# A nanobody against a helix-turn-helix protein

The surface that the nanobody covered on its target, a helix-turn-helix protein from Pseudomonadota, was made of helices and adjoining loops. It mixed small residues and exposed backbone with glutamines and acidic side chains. All binding effects described here were estimated from computed structures, and none was checked by experiment.

Target sequence: MISAAQCRAARALIEWSREQLSEASGIDVDVIRDFEYRTRQPGDPVRQQLQEALEQAGAVFLAENGAGEGVRLKFNRRAVQAIRRWETEGGTAGEDDV

Starting nanobody sequence: QVQLQESGGGLVQPGGSLRLSCAASGSDFDDSRFGWYRQVPGKERELVATIGSDDNTAFADSARGRFTISRGNAKNTVYLQMNNLKPEDTAVYYCWSREKLSPHGGTWGQGTQVTVSS

In silico complex, binder last:
């Protein structure tokens, strides 16, 4: 689940204001600000909503595996190709082309 | 433009149950994320429950174990089942939705009042 630092970093990478994240997540901008400044810790559903909004905008959150937490941008061309392959091959997704 | 209509609110005794409905129109329901928020007058809106397009769910600590969220794709409707209601659950409950590829922010419903009398 994302940290305050990851939230700030992801917003910077995707070039979003707190207001844009608020609109994309339904979370009040003051809640986002207090989370990012560590003045109030939000509950799990708030952090999950923020994370999902940022992921849908192209952020990828890196789990701490001895190297610390991180954030990167999704590779748009690779993501598009993976989505197309998943849809056309019918492998793990089980969804067919329409 | 997506439109959301909440229903199922009302007056209930402590320990009672209510099921809220959020009917969505004008949207790609299957690709949408939904949340139920609540607001007590003069307080910040609180996120109570979420359901993603993959049907993954999350709940506030105040709701965990008492509330469940589900979707009825055939009816384009999201449900919030609220059990063992307490006076502190009294609020206006809002449905919120956002399509995965929406260029806009999410959409709010008009709200439905839930009152748990002591």
């Amino acid at each position: 689940m994302i940290s305050a630092a990851q939230c700030r970093a992801a917003r910077a990478l995707i070039e979003w204001s707190r207001e844009q994240l608020s609109e994309a997540s339904g979370i009040d901008v003051d809640v986002i600000r207090d989370f990012e400044y560590r003045t109030r810790q939000p509950g799990d559903p708030v952090r999950q909503q923020l994370q999902e909004a940022l992921e849908q905008a192209g952020a990828v959150f890196l789990a701490e595996n001895g190297a610390g937490e991180g954030v990167r941008l999704k590779f748009n061309r690779r993501a598009v190709q993976a989505i197309r392959r998943w849809e056309t091959e019918g492998g793990t997704a089980g969804e067919d082309d329409v | 433009q997506v439109q959301l209509q909440e229903s199922g609110g009302g007056l209930v005794q402590p320990g009672g149950s209510l099921r809220l409905s959020c009917a969505a129109s004008g949207s790609d329901f299957d690709d949408s994320r939904f949340g139920w928020y609540r607001q007590v007058p003069g307080k910040e809106r609180e996120l109570v429950a979420t359901i993603g397009s993959d049907d993954n769910t999350a709940f506030a600590d105040s709701a965990r174990g008492r509330f469940t969220i589900s979707r009825g794709n055939a009816k384009n409707t999201v449900y919030l089942q609220m059990n063992n209601l307490k006076p502190e659950d009294t609020a206006v409950y809002y449905c919120w939705s956002r399509e995965k590829l929406s260029p806009h922010g999410g959409t709010w419903g008009q709200g439905t009042q839930v009152t748990v009398s002591s």

Residues are numbered sequentially along each chain, without an antibody numbering scheme. In the starting model, the binder's framework and third binding loop, CDR3, lay against the target's Glu23 to Gly26, while its CDR1, CDR2 and further framework residues reached the helix carrying Pro45, Gln49, Glu52 and Gln56. Each trial altered the binder and was compared with the current lead, the best design up to that point.

## Around the target's Glu23 and Ala24

The first trial put leucine in place of Gly106 in CDR3, and the variant was predicted to be the weaker binder. Glycine had formed a backbone-to-backbone hydrogen bond with the target's Glu23, whereas the leucine variant could not be placed with confidence. A bulky, branched side chain may have hindered that close approach.

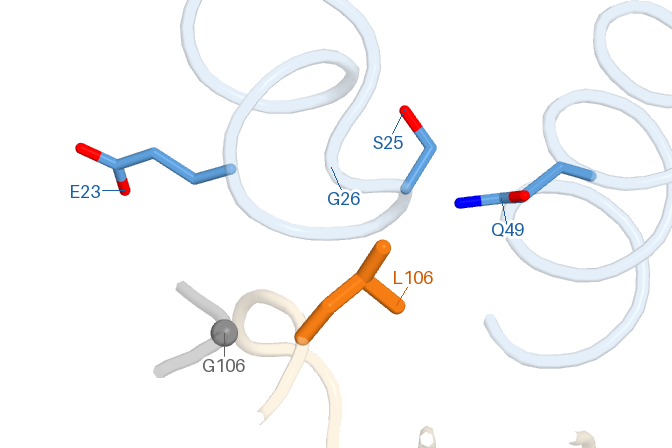
Leucine in place of Gly106 near the target's Glu23, Ser25, Gly26 and Gln49, with the old side chain gray, the new one orange and target residues blue. Here and below, any dashes link polar atoms that lie close in one sampled model; the text goes by what most predictions agree on, which may be fewer bonds.

With phenylalanine in place of Asn56 in CDR2 and tyrosine in place of Arg98 in CDR3, binding was expected to be poorer. The asparagine had hydrogen-bonded to the target's Glu52, and the arginine had rested against its Ala24. No reliable pose emerged. Phenylalanine could not supply the side-chain hydrogen bond, but either substitution might have been responsible.

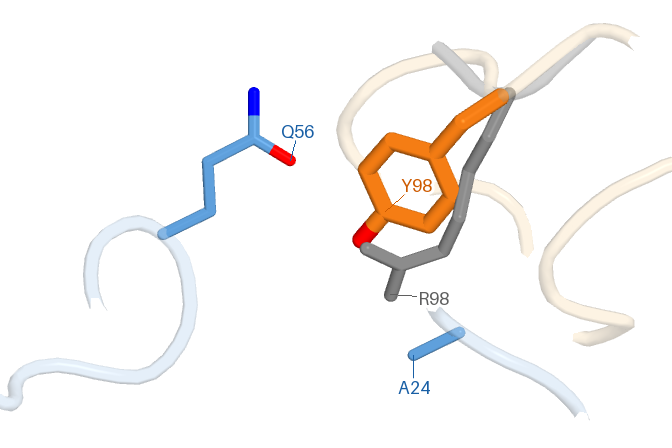
Tyrosine in place of Arg98, overlaid on the earlier pose near the target's Ala24 and Gln56.

Glutamate in place of Arg98, tried alone, was expected to weaken binding. The contact with the target's Ala24 gave way to an uncertain placement. Shortening the side chain and reversing its charge plausibly suited this acidic surface poorly.

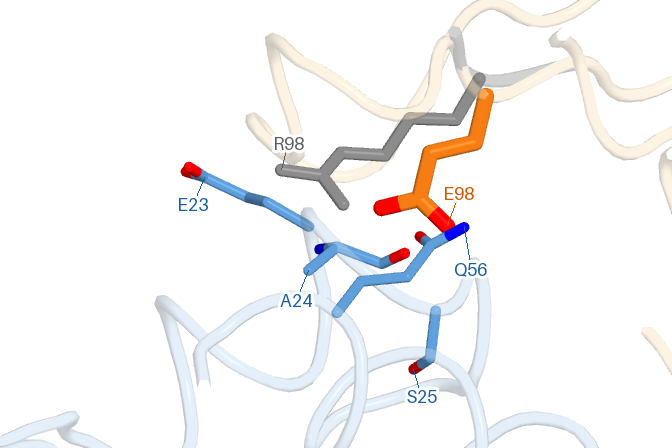
Glutamate in place of Arg98, overlaid on the earlier pose near the target's Glu23, Ala24, Ser25 and Gln56.

## CDR1, CDR3 and the target's Gln49 to Gln56

The variant with lysine in place of Arg33 in CDR1 was predicted to bind better, and it became the current lead. Arginine had hydrogen-bonded to the target's Gln49, Gln56 and Ala24 backbone. Lysine kept only the Gln49 bond but added a salt bridge, a pairing of opposite charges, with Glu52. That pairing may have driven the gain, although the pose also shifted and the binder's Arg64 lost its salt bridge to the target's Asp44.

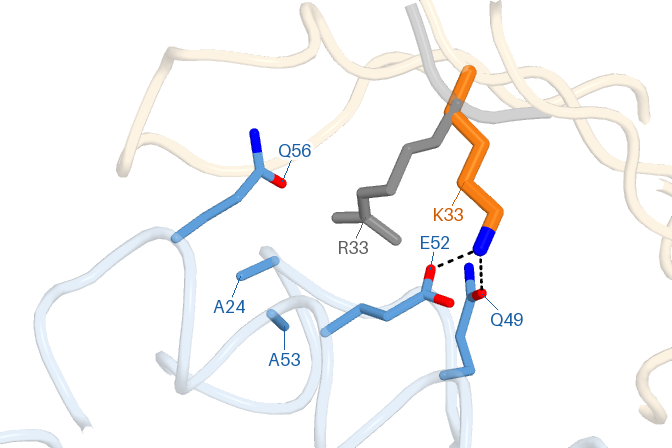
Lysine in place of Arg33, with the target's Ala24, Gln49, Glu52, Ala53 and Gln56.

With threonine in place of Gly105 in CDR3, the binder was predicted to hold the target much as before. Both residues only grazed the target's Glu23 and Ala24, suggesting room for a side chain but little for threonine to grip. It was not kept.

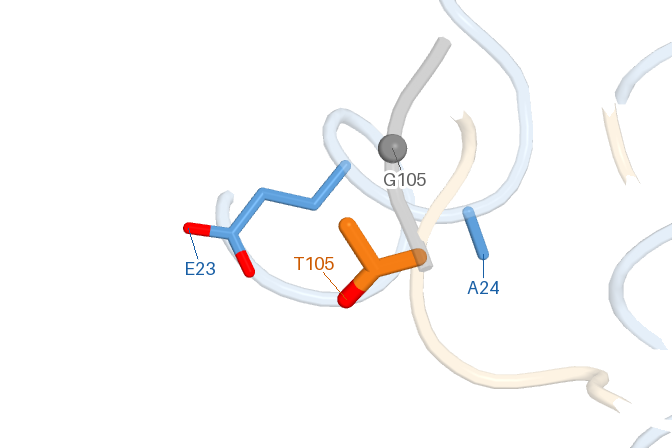
Threonine in place of Gly105, beside the target's Glu23 and Ala24.

With threonine in place of Ala58 in CDR2 and asparagine in place of Lys100 in CDR3, predicted affinity went up, and both were carried forward. Position 58 still just brushed the target's Gln48, and position 100 actually lost its backbone hydrogen bond to Gln56. Elsewhere, however, the binder's Arg98 gained a salt bridge with the target's Glu52, Trp96 settled against Ala24, and Pro103 against Gln56. The benefit therefore seemed indirect and could not be assigned to either substitution.

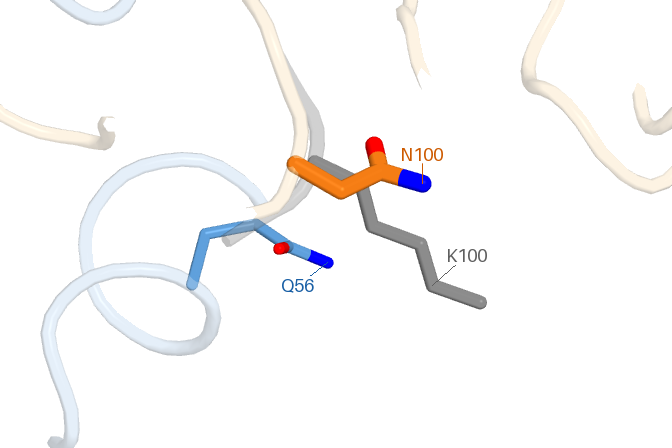
Asparagine in place of Lys100 near the target's Gln56, with the earlier binder overlaid on the variant's pose.

The next variant carried histidine in place of Lys33 and methionine in place of Leu101 in CDR3, and was modelled as much the weaker binder. Lysine had engaged the target's Gln49 and Glu52, while leucine had made no lasting contact. The variant had no dependable pose. Histidine, shorter and usually uncharged, was the likelier cause, though it was not tested alone.

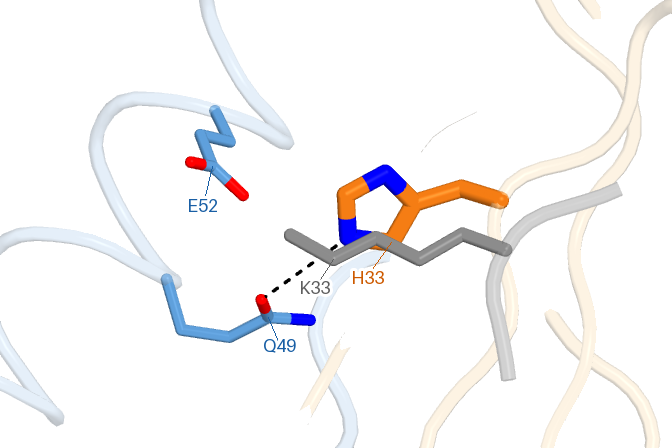
Histidine in place of Lys33, with the target's Gln49 and Glu52.

## CDR2 and CDR3 on either side of the site

With isoleucine in place of Thr50 and glutamine in place of Phe59, both in CDR2, binding was predicted to be poorer. Isoleucine packed against the target's Gln49, which threonine had only skimmed, and position 59 stayed in marginal contact with Pro45. Meanwhile, the binder's Tyr37 lost its hydrogen bond to Gln49 and Arg98 its salt bridge to Glu52. The new packing apparently did not repay those polar losses.

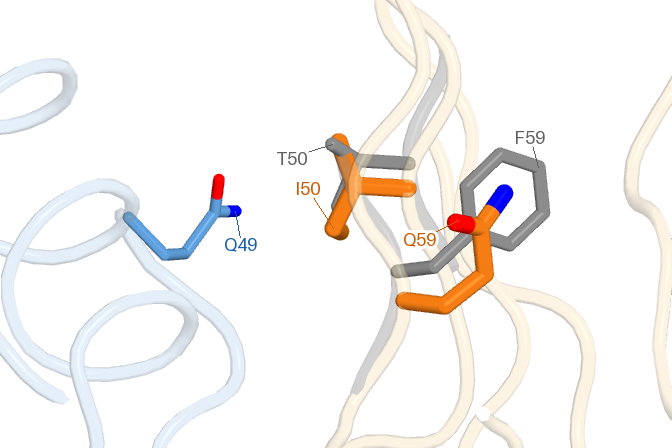
Isoleucine in place of Thr50 and glutamine in place of Phe59, with the target's Gln49.

Leucine in place of Arg98, together with tyrosine in place of His104 in CDR3, was expected to weaken binding sharply. By then the arginine bridged the target's Glu52, hydrogen-bonded to its Ala24 backbone and packed against Ala24 and Gln56; the histidine leaned on Trp16. The model found no convincing arrangement. Leucine could replace neither polar interaction, but tyrosine may also have contributed.

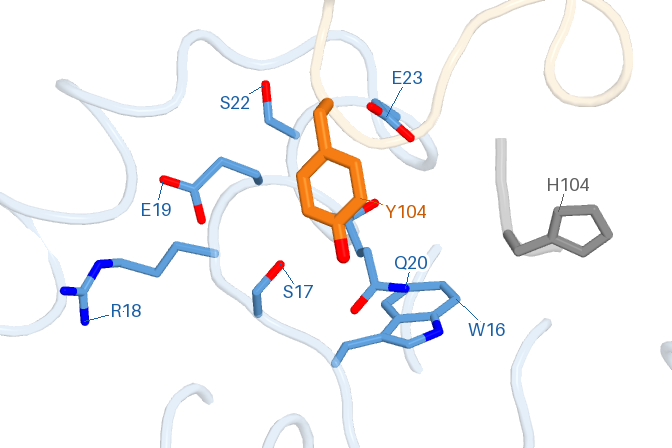
Tyrosine in place of His104, overlaid on the earlier pose near the target's Trp16, Gln20, Glu23 and neighboring residues.

The variant with methionine in place of His104 was computed to bind about equally well, and it was set aside. Methionine retained the packing on the target's Trp16 and extended it to Gln20, but the binder's Gly106 lost its backbone bond to Glu23. The gain and the loss may have cancelled.

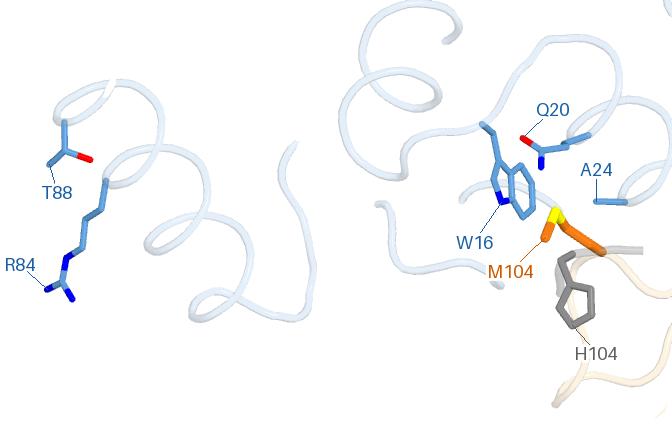
Methionine in place of His104, with the target's Trp16, Gln20, Ala24, Arg84 and Thr88.

With serine in place of Thr50 and leucine in place of Phe59, the binder was predicted to hold the target less tightly. Serine turned a faint contact with the target's Gln49 into a hydrogen bond, and leucine, like phenylalanine, hardly reached Pro45. However, the binder's Pro103 came away from Gln56 and Ala57, and its Leu47 exchanged packing on Val46 for Gln49. Again, a local gain seemed to be outweighed elsewhere.

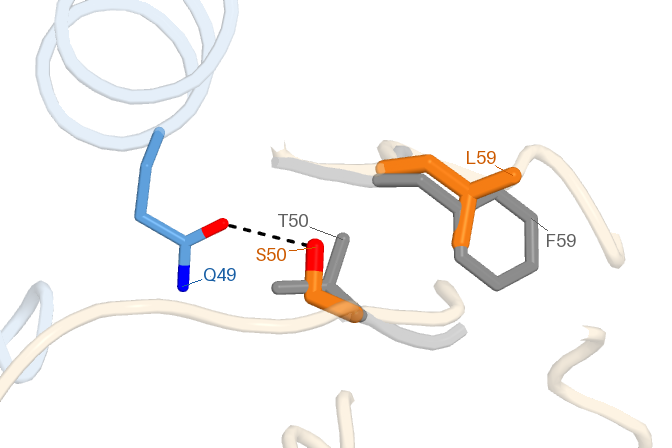
Serine in place of Thr50 and leucine in place of Phe59, with the target's Gln49.

With threonine in place of Arg98, predicted affinity fell steeply, and the pose became uncertain. Threonine was uncharged and presumably too short to span the target's Ala24, Glu52 and Gln56 as arginine had. Together with the earlier replacements, this suggested that the position needed both length and positive charge.

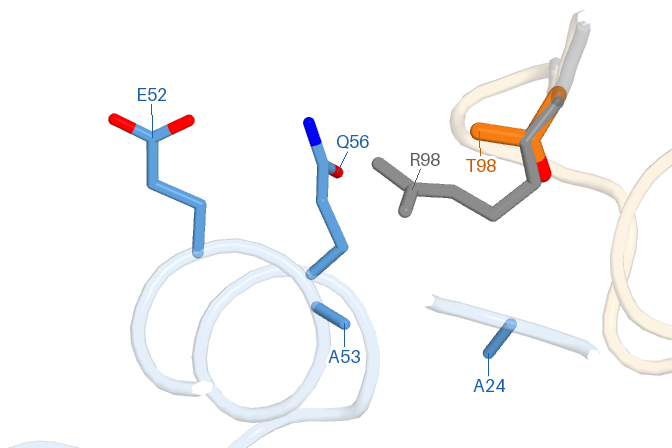
Threonine in place of Arg98, with the target's Ala24, Glu52, Ala53 and Gln56.

## The target's Glu23 and Pro45

A variant with lysine in place of Gly105 and serine in place of Gly106 was computed to be the stronger binder, and it became the current lead. Lysine scarcely touched the target's Glu23. Serine replaced glycine's backbone-to-backbone bond with hydrogen bonds from its own backbone to the Glu23 side chain and from its hydroxyl to the Glu23 backbone. A small polar residue plausibly fitted where leucine had not, though the credit belonged to the pair. The binder's Arg98 lost its bond to the target's Ala24 backbone.

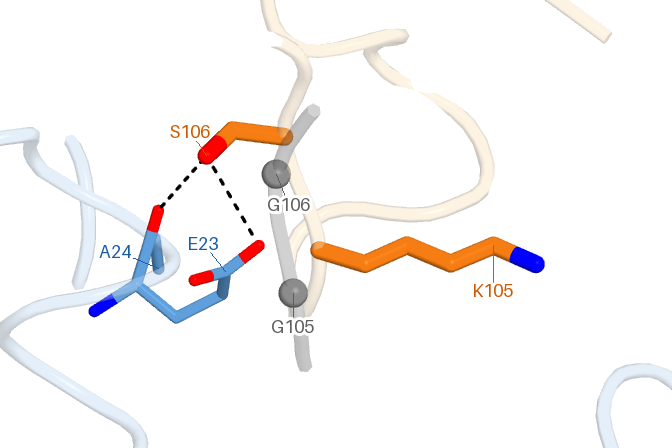
Lysine in place of Gly105 and serine in place of Gly106, with the target's Glu23 and Ala24.

With arginine in place of both Thr58 and Phe59, binding was predicted to be far poorer. Threonine had come to rest on the target's Pro45, with phenylalanine at the fringe, and the variant yielded no trustworthy pose. Long, charged side chains may have been ill suited to the nonpolar proline ring, even on a generally acidic target.

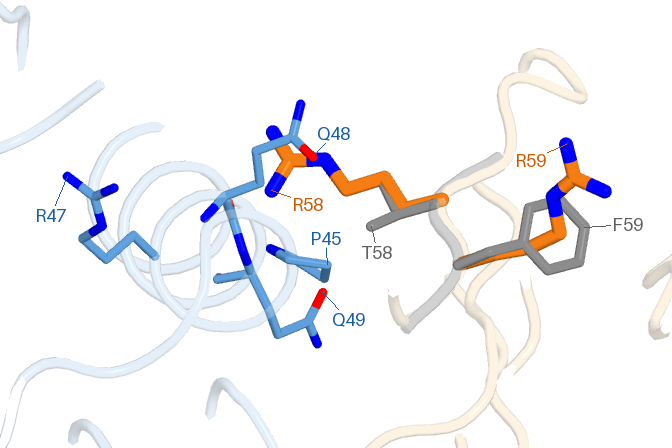
Arginine in place of Thr58 and Phe59, overlaid on the earlier pose near the target's Pro45, Arg47, Gln48 and Gln49.

## CDR3 between the target's Trp16 and Gln56

Histidine in place of Asn100 was expected to weaken binding. In the current lead, asparagine packed against the target's Gln56 and hydrogen-bonded to it through its own backbone, whereas histidine made only glancing contact. The binder's Arg98 and Pro103 also lost their packing on Gln56, suggesting that the ring had altered how the loop sat.

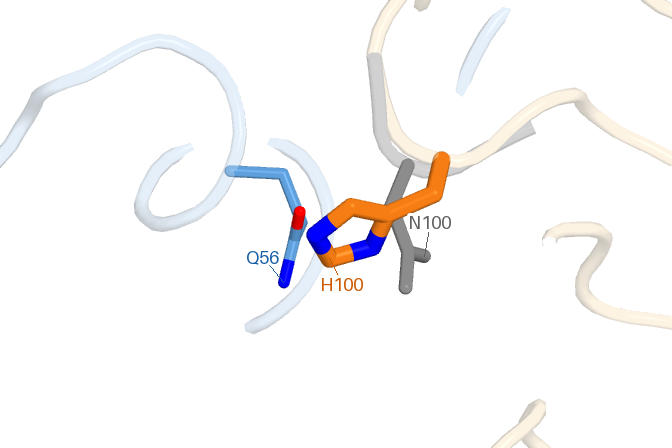
Histidine in place of Asn100, beside the target's Gln56.

Methionine in place of His104 was then tried with Lys105 and Ser106 present; this variant was predicted to bind better, and it was carried forward. Histidine had packed only on the target's Trp16, but methionine also reached Ala24, Gln56 and Ala57, taking over surface that the binder's Pro103 left. Arg98 regained its bond to the target's Ala24 backbone. Since the same substitution had earlier been neutral, the value of this flexible, nonpolar side chain apparently depended on its neighbors.

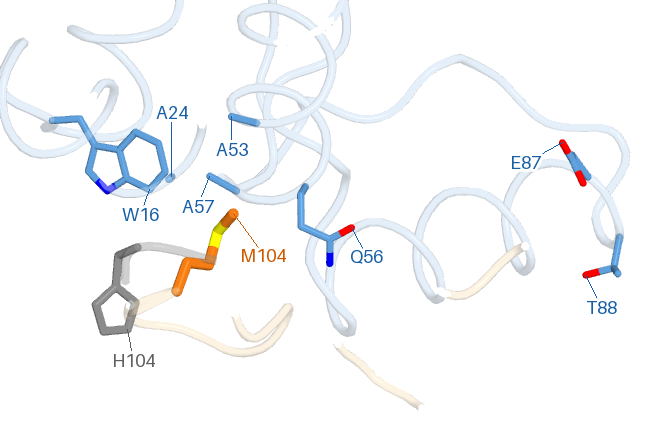
Methionine in place of His104, with the target's Trp16, Ala24, Ala53, Gln56, Ala57, Glu87 and Thr88.

With phenylalanine in place of Met104, the binder was predicted to hold the target far less tightly. Of methionine's partners, the ring kept only the target's Trp16, and the binder's Trp96 lost its packing on Ala24. Being nonpolar seemed insufficient: a rigid ring, like histidine's before it, apparently could not follow the surface as methionine did.

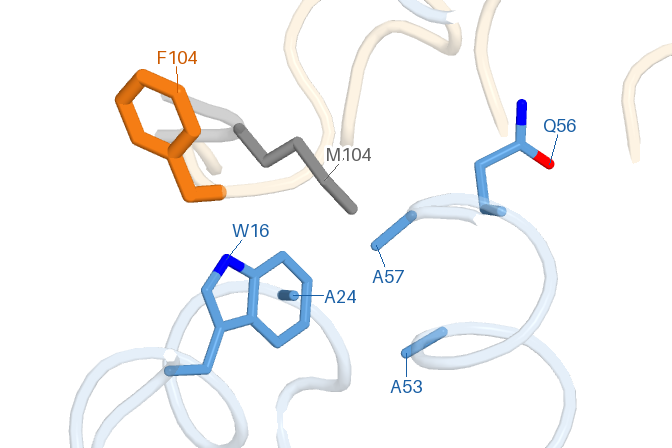
Phenylalanine in place of Met104, with the target's Trp16, Ala24, Ala53, Gln56 and Ala57.

With serine in place of Lys105, predicted affinity went down. Lysine's faint contact with the target's Glu23 disappeared, which alone explained little. The binder's Asn100 and Met104 also lost their hold on the target's Gln56, so lysine may have helped to position the loop, or offered a loose attraction to the acidic surface.

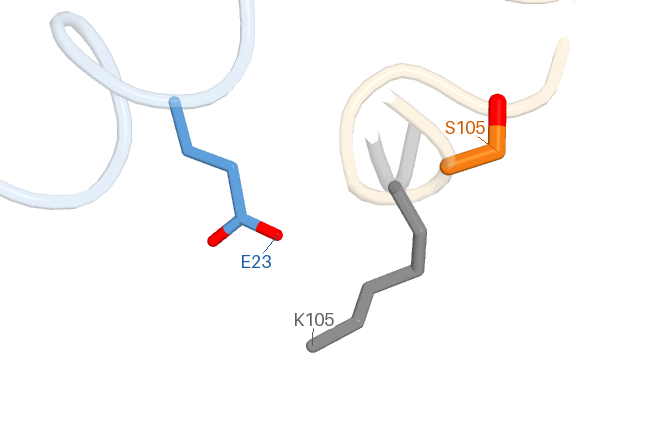
Serine in place of Lys105, near the target's Glu23.

The variant with valine in place of Asn100 was modelled as much the weaker binder. Valine lost the packing and backbone bond to the target's Gln56. The binder's Met104 slid from Gln56 and Ala57 toward Gln20, and its Ser106 lost the backbone bond to Glu23. Asparagine readily adopts backbone shapes that branched valine disfavors, so the results with both valine and histidine may have reflected a changed loop conformation.

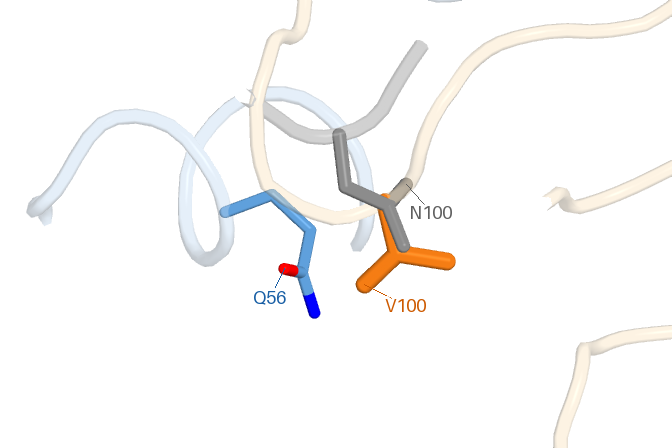
Valine in place of Asn100, beside the target's Gln56.

## The whole interface

The best design carried Lys33, Thr58, Asn100, Met104, Lys105 and Ser106. It was predicted to bind far better than the starting nanobody, with a confidently modelled interface.

Final nanobody sequence: QVQLQESGGGLVQPGGSLRLSCAASGSDFDDSKFGWYRQVPGKERELVATIGSDDNTTFADSARGRFTISRGNAKNTVYLQMNNLKPEDTAVYYCWSRENLSPMKSTWGQGTQVTVSS

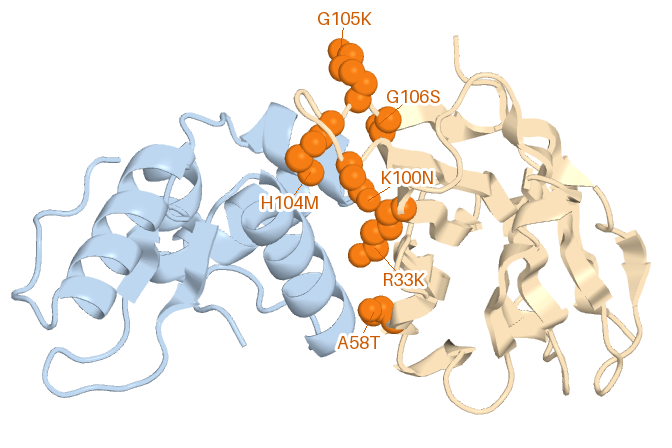
The final complex, with the target pale blue, the binder pale orange and side chains that differ from the start shown as orange spheres.

The predictions favored long, positive side chains facing the target's Glu52: lysine at binder position 33, which also bonded to Gln49, and arginine at 98, which also held Ala24. In CDR3 they favored asparagine at 100 against the target's Gln56, flexible methionine at 104 across Trp16, Ala24, Gln56 and Ala57, and lysine at 105 beside a small, hydrogen-bonding serine at 106 facing Glu23. The binder's Tyr37, Trp96 and Trp108 covered the target around Gly26, and the binder's Leu47, Thr58 and Asp61 lay against Pro45, though of these only position 58 was varied.

The predictions argued against replacing Arg98, and against histidine or valine at 100, phenylalanine at 104, leucine at 106 and paired arginines at 58 and 59. They also disfavored the CDR2 pairs that gained a contact with the target's Gln49 while loosening CDR3's hold on the same helix.